Mutating a nanobody against an Actinomycetes ferredoxin

Target ferredoxin: MARHITIDRDLCMGSGQCLIYAPNTFDLDDDAIATVVDPDGDSDAELASAVTGCPTQAISVARD

Starting nanobody: QVQLQESGGGLVQPGGSLRLSCAASGFISDLLSSYWVRQAPEKGLEWVSVINWKGDRTYYADSVKGRFTVSRDNAKNTLYLQMNSLKPEDAAQYYCAKVQRIRKRHLYEVRGQGTQVTVSS

The predicted pose of the binder on its target:
């Protein structure tokens, strides 16, 4: 089941919380906005923690 | 290497105001946002406000919108939280924090020891 990870750049504040939980899935661009570098980089549990830990709920994960 | 020190807490009546400060010391080499969280005895940590490095984007929890204002002075390495129209439910230990990036994918949260805000009649 493929993961589809979307980051709302207008909501992302660049707190870095997602990288603490899922450091192999996310990185930061030059404006400190989260980007997806490997949608399979971390476990489901680590990814869920990153989603929950985002203060502005900027991360969406969908499966199809 | 980065250390954060909160100040400005105290006892205030409902409807009163306080201004919290968060002085940062040490080397800041990243563009990550700074944030305020709070913890009341019967609650977990609650996000209060976030401000980006430039200071031009801010976020507030719904419970504090319109009453609190976050700002920063990068020349002084200081973060502020202006709290107006304080309510008993705002009473908490307030912490400033940021995630510090050491290298590549090595990040950790830096958080101060906190400053107590008490709201009572």
């Amino acid at each position: 089941m493929a993961r589809h990870i979307t980051i709302d750049r207008d909501l992302c504040m660049g707190s870095g919380q997602c990288l603490i939980y899922a450091p192999n899935t996310f990185d930061l661009d030059d404006d400190a906005i989260a980007t997806v570098v490997d949608p399979d980089g971390d476990s489901d549990a680590e990814l869920a923690s990153a989603v929950t830990g985002c203060p502005t709920q900027a991360i969406s994960v969908a499966r199809d | 290497q980065v250390q954060l020190q909160e100040s400005g807490g105290g006892l205030v009546q409902p409807g009163g105001s306080l201004r919290l400060s968060c002085a940062a010391s040490g080397f800041i080499s990243d563009l990550l946002s700074s944030y305020w969280v709070r913890q009341a005895p019967e609650k977990g940590l609650e996000w209060v406000s976030v401000i980006n490095w430039k200071g031009d984007r801010t976020y507030y929890a719904d419970s504090v919108k319109g009453r609190f204002t976050v700002s920063r002075d990068n020349a002084k390495n200081t973060l502020y939280l202006q709290m107006n129209s304080l309510k008993p439910e705002d009473a908490a230990q307030y912490y400033c924090a940021k995630v510090q990036r050491i290298r590549k994918r090595h990040l950790y949260e830096v958080r101060g020891q906190g400053t107590q805000v008490t709201v009572s009649s």

All structures and binding outcomes here were predicted by computer, not measured.

1. I51G+N52V+Y59L+R105P. The binder's Tyr59 (CDR2) lay against target Met13, Pro55 and Thr56 and hydrogen-bonded to the Pro55 backbone. Its Ile51 and Asn52 grazed target Met13, and its Arg105 (CDR3) met target Pro23. Predicted binding was sharply reduced, with no reliable pose. Losing the broad tyrosine ring may have contributed.

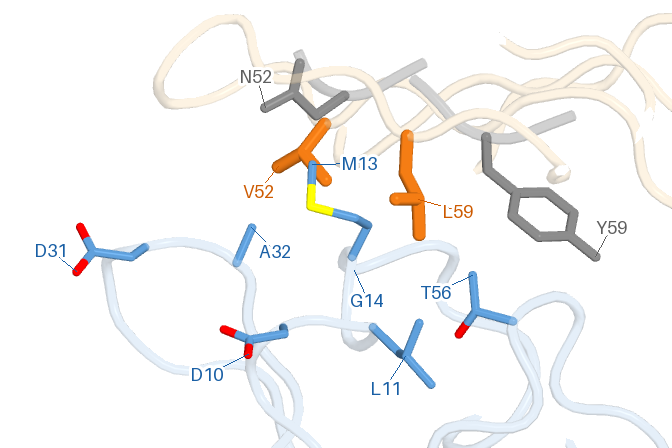
Y59L and N52V near target Met13 and Thr56, with old side chains gray, new ones orange and target residues blue. The close-ups each come from a single predicted structure, whose polar contacts are dashed; the text goes by what most predictions agree on, which may be fewer bonds.

2. Y35V. In CDR1, Tyr35 hydrogen-bonded to target Gln17. The mutation was expected to hurt. The variant could not be placed confidently, but valine has no hydroxyl, and in this background nothing apparently made up for the bond.

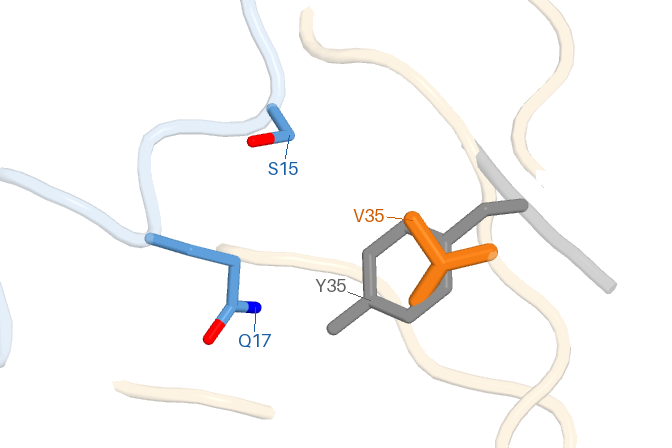
Y35V beside target Ser15 and Gln17.

3. S29D+L31R+L32F. In CDR1, Ser29 had no lasting contact, Leu31 brushed target Asp30 and Ala32, and Leu32 rested on target Leu28. Predicted binding improved, and this became the parent sequence. Arg31 hydrogen-bonded to the target's Asp30 backbone, while Phe32 covered target Gly16, Leu19 and Leu28. The ring plausibly filled that hydrophobic patch better, though its share of the gain was not isolated.

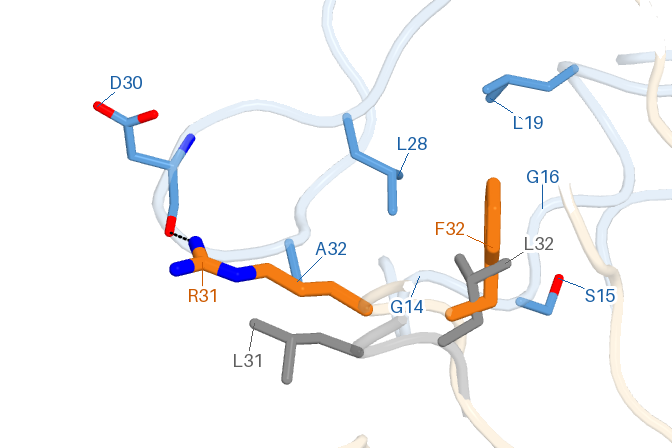
L32F and L31R with target Gly16, Leu19, Leu28 and Asp30.

4. R31K+F32Q+S33R+Y59Q. Besides the new Arg31 and Phe32, this replaced Ser33, which hydrogen-bonded to the target backbone at Met13 and Gly14, and Tyr59, which sat on target Met13 and Thr56. The variant was a far poorer predicted binder, without a dependable pose. Arginine may have crowded the target backbone, and glutamines were probably weak substitutes for both rings.

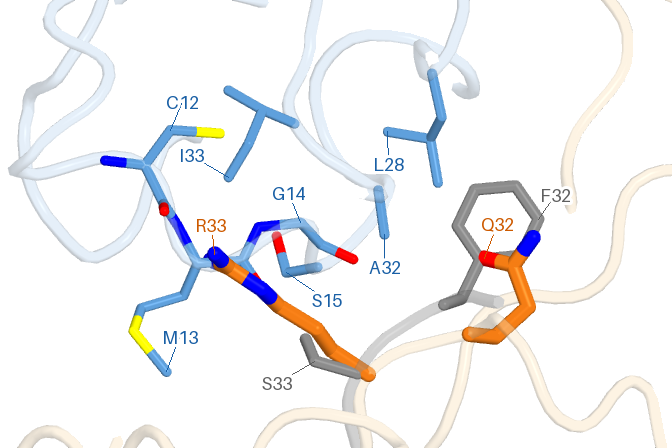
S33R and F32Q laid onto the parent's pose near target Met13, Gly14 and Leu28.

5. R31L+R105V+Y108V. The binder's Arg31 and Arg105 hydrogen-bonded to the target's Asp30 backbone and Asn24 respectively, while Tyr108 skimmed target Ile20. These mutations were expected to reduce affinity. Leu31 settled against target Ala32, Val105 found no stable partner, and Ser33 lost a bond to target Gly14. Giving up hydrogen bonds and two positive charges likely suited this acidic target poorly.

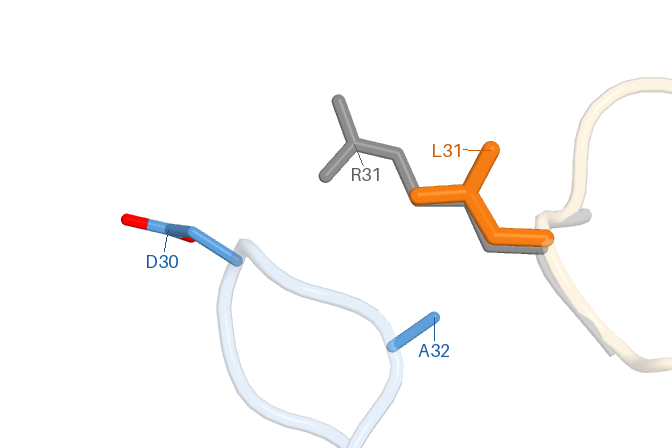
R31L beside target Asp30 and Ala32.

6. N52T+Y59W+R101H. Asn52 lightly touched target Met13, Tyr59 covered target Met13 and Thr56, and Arg101 (CDR3) formed a salt bridge with target Asp27. Predicted binding was reduced. Trp59 also reached target Pro55, but His101 held no steady contact and Arg105 left target Asn24. Those CDR3 losses may have outweighed the extra packing, even though the binder's Arg31 took over the salt bridge.

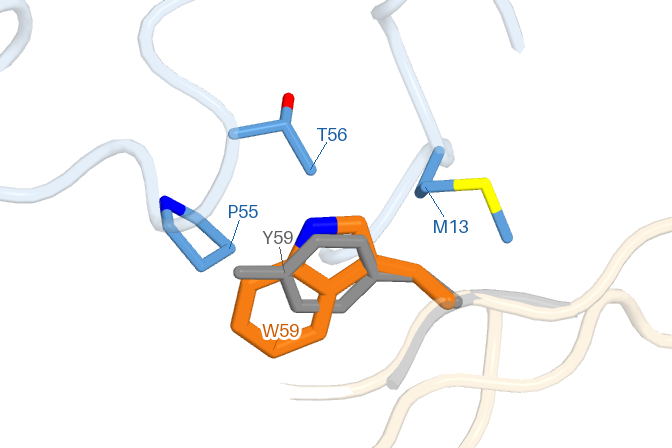
Y59W with target Met13, Pro55 and Thr56.

7. F32L+S33A+K104P. Phe32 spanned the target's hydrophobic patch, Ser33 bonded to target Met13 and Gly14, and Lys104 (CDR3) had no regular partner. The result was a poorer predicted binder. Leu32 retained only target Leu28, and Ala33 only its backbone bond to target Gly14. Reduced coverage of the patch was a plausible cause, although proline could also have altered CDR3.

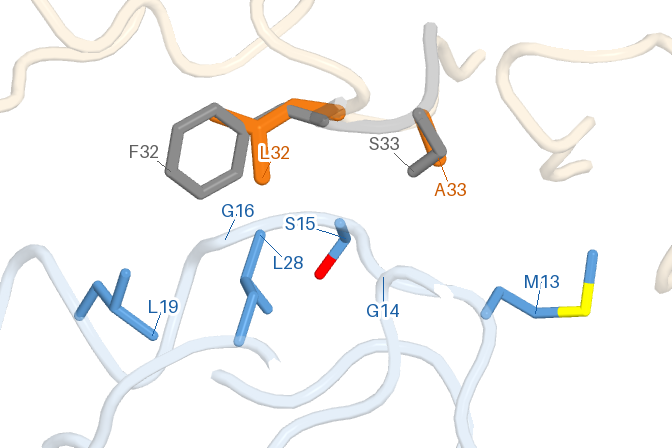
F32L and S33A near target Gly14, Gly16, Leu19 and Leu28.

8. F32W+R57E+T58V. Phe32 occupied the patch around target Leu19. In CDR2, Arg57 hydrogen-bonded to the target backbone at Asp10 and Cys12 and leaned on target Met13, which the binder's Thr58 scarcely reached. The set was expected to hurt badly, and no trustworthy pose emerged. Glutamate cannot donate arginine's hydrogen bonds and was probably repelled by the acidic surface; tryptophan may also have been too large.

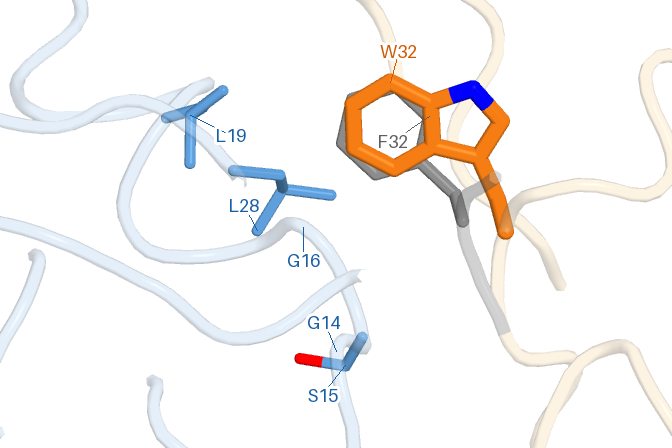
F32W with target Gly16, Leu19 and Leu28.

9. S33G. The binder's Ser33 bonded through its hydroxyl to the target's Met13 and Gly14 backbone, and through its own backbone to Gly14. This mutation was expected to enhance affinity and joined the parent sequence. Gly33 kept the backbone bond, while Tyr35 gained target Ser15, Val50 gained target Pro55, and Arg57 bonded to the target's Arg9 backbone. Removing the side chain perhaps let the surfaces fit more closely.

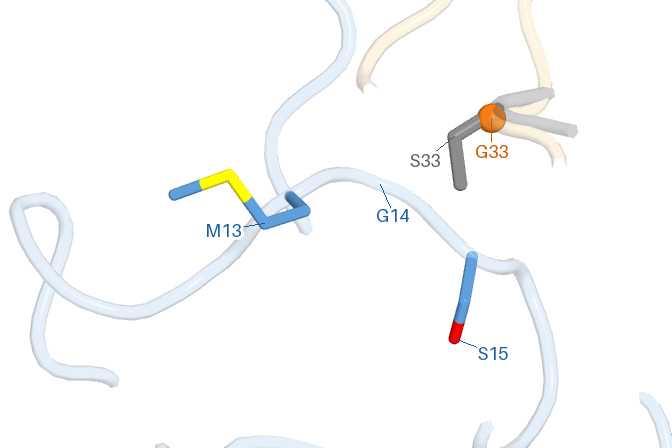
S33G beside target Met13, Gly14 and Ser15.

10. Y35Q+V50W+T58K+V99N. Tyr35 engaged target Ser15 and Gln17, Val50 (CDR2) sat against target Met13 and Pro55, Thr58 grazed target Met13, and Val99 (CDR3) met target Gly16 and Ile20. Predicted binding was greatly reduced, leaving the pose uncertain. Tryptophan may have overfilled one valine's site, and asparagine may have been too polar for the other's.

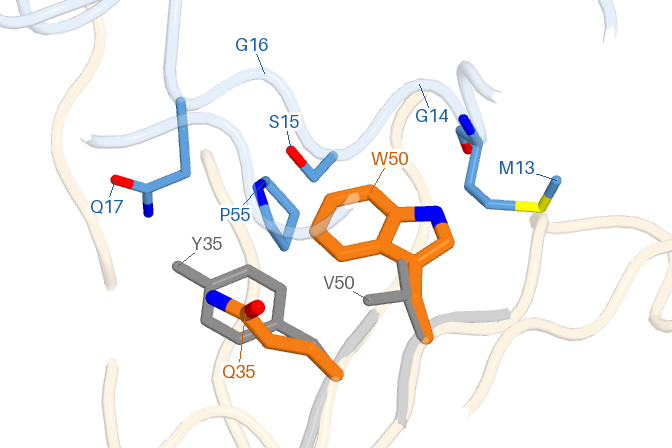
V50W and Y35Q laid onto the parent's pose near target Met13, Gln17 and Pro55.

11. Y35E+Y59D+R101N+L107K. Tyr35 contacted target Ser15 and Gln17, and Tyr59 target Met13 and Thr56. In CDR3, Arg101 paired with target Asp27 and Leu107 rested on target Leu19. This was a much poorer predicted binder. Glu35 hydrogen-bonded to target Ser15 and Lys107 still reached target Leu19, but Asp59 kept only target Thr56 and the salt bridge vanished. Two new carboxylates facing an acidic protein likely compounded those losses.

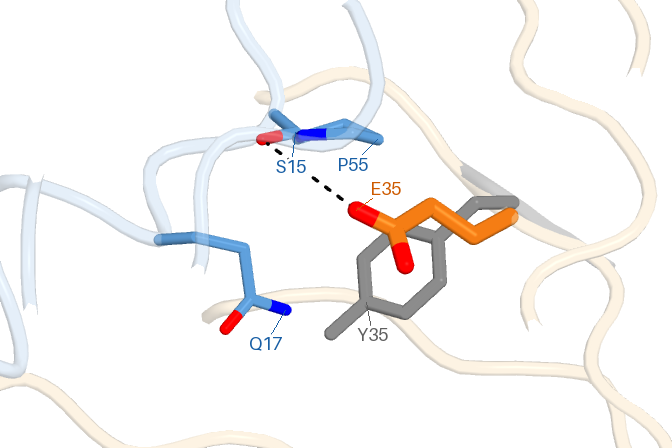
Y35E with target Ser15, Gln17 and Pro55.

12. F32Q+G33L+V99T. Phe32 covered the hydrophobic patch, Gly33 bonded to target Gly14, and Val99 touched target Gly16 and Ile20. The mutations were expected to reduce affinity severely, and the model settled on no clear pose. Leucine probably lacked room beside the target backbone, while two nonpolar contact residues became polar.

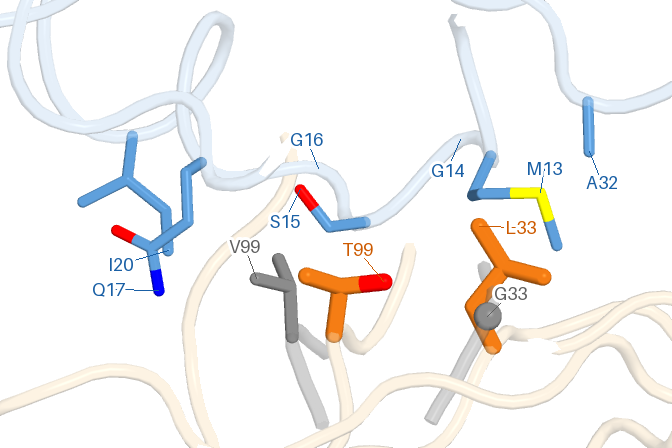
G33L and V99T near target Gly14, Gly16 and Ile20.

13. F32S+R57H+Y59S+V99T. The binder's Phe32 and Val99 both met target Gly16, while its Arg57 and Tyr59 shared target Met13, the arginine also bonding to the target backbone at Arg9, Asp10 and Cys12. Predicted binding was again heavily reduced, with no credible pose. Serines presumably could not fill in for rings, nor histidine match arginine's reach.

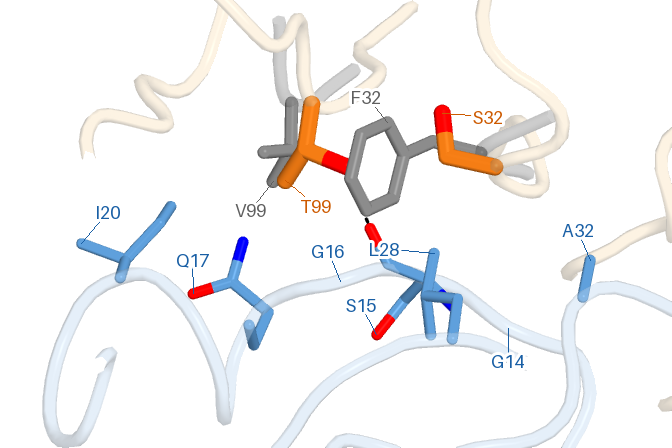
V99T and F32S with target Gly16, Ile20 and Leu28.

14. S34M+Y35V+I102L+Y108K. The binder's Ser34 and Ile102 had no persistent contacts, Tyr35 touched target Ser15 and bonded to target Gln17, and Tyr108 brushed target Ile20. This variant was a better predicted binder and became the parent sequence. The new residues touched the target faintly at most, but Val50 gained target Thr56 and Val99 gained target Gln17. The contacts did not clearly explain the gain. Since Y35V alone had been expected to hurt, its effect probably depended on, or was offset by, other mutations.

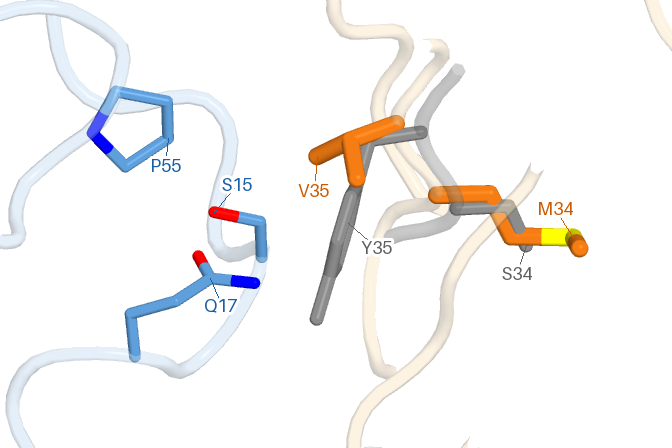
Y35V and S34M near target Ser15, Gln17 and Pro55.

15. F32W+W53N+K108Y. Phe32 lay on target Gly16, Leu19 and Leu28, Trp53 (CDR2) on target Ala32, and Lys108 just reached target Ile20. The combination was expected to hurt considerably and gave no reliable pose. Both variants with Trp32 fared badly, suggesting a size limit, though neither isolated it and losing Trp53 may have mattered too.

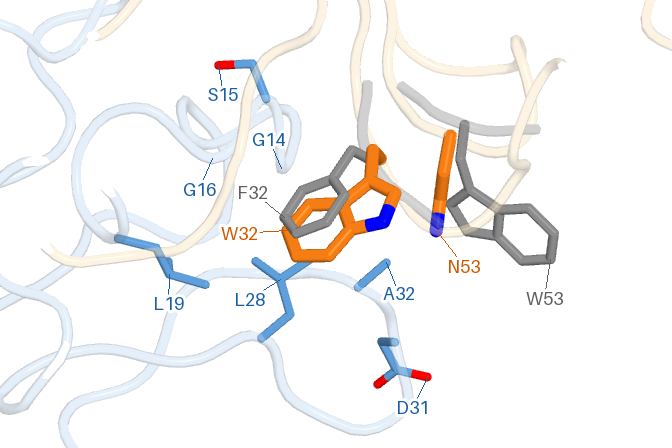
F32W and W53N laid onto the parent's pose near target Leu19, Leu28 and Ala32.

16. Y59I+R101G+R105L. Tyr59 covered target Leu11, Met13 and Thr56, Arg101 paired with target Asp27, and Arg105 lay along target Pro23 and Asn24, hydrogen-bonding to the latter. Predicted binding was strongly reduced, and the pose was unresolved. Removing a ring and two charged anchors together probably cost too much.

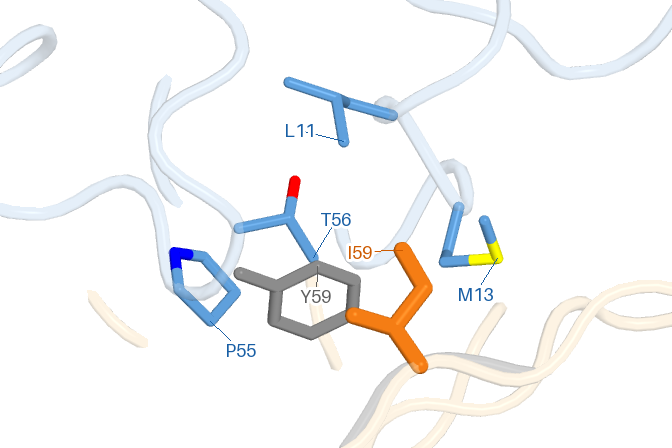
Y59I laid onto the parent's pose near target Leu11, Met13 and Thr56.

Variant 14 was the best overall, carrying S29D+L31R+L32F+S33G+S34M+Y35V+I102L+Y108K. It was a far better predicted binder than the start, with a moderately confident interface.

Final sequence: QVQLQESGGGLVQPGGSLRLSCAASGFIDDRFGMVWVRQAPEKGLEWVSVINWKGDRTYYADSVKGRFTVSRDNAKNTLYLQMNSLKPEDAAQYYCAKVQRLRKRHLKEVRGQGTQVTVSS

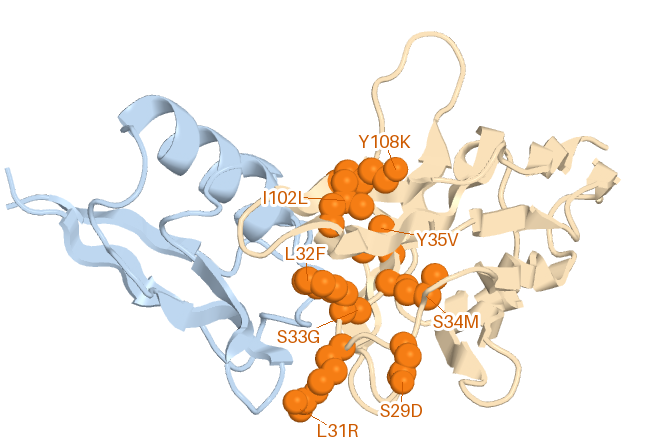
The final complex, with the target pale blue, the binder pale orange and side chains that differ from the start as orange spheres.

The predictions favored a binder with phenylalanine at 32, over target Gly16, Leu19 and Leu28, and glycine at 33, against the target's Gly14 backbone. They also favored keeping Val50 and Tyr59 around target Met13, Val99 on target Ile20 and Leu107 on target Leu19. Arginines supplied polar anchors: 31 and 57 to target backbone, 101 to target Asp27 and 105 to target Asn24. Position 35 appeared to depend on context. The predictions disfavored acidic residues at contact positions, bulk at 33 or 50, tryptophan at 32, and polar replacements for hydrophobic contacts. Most of these preferences were inferred from combined mutations; only S33G was predicted to help on its own.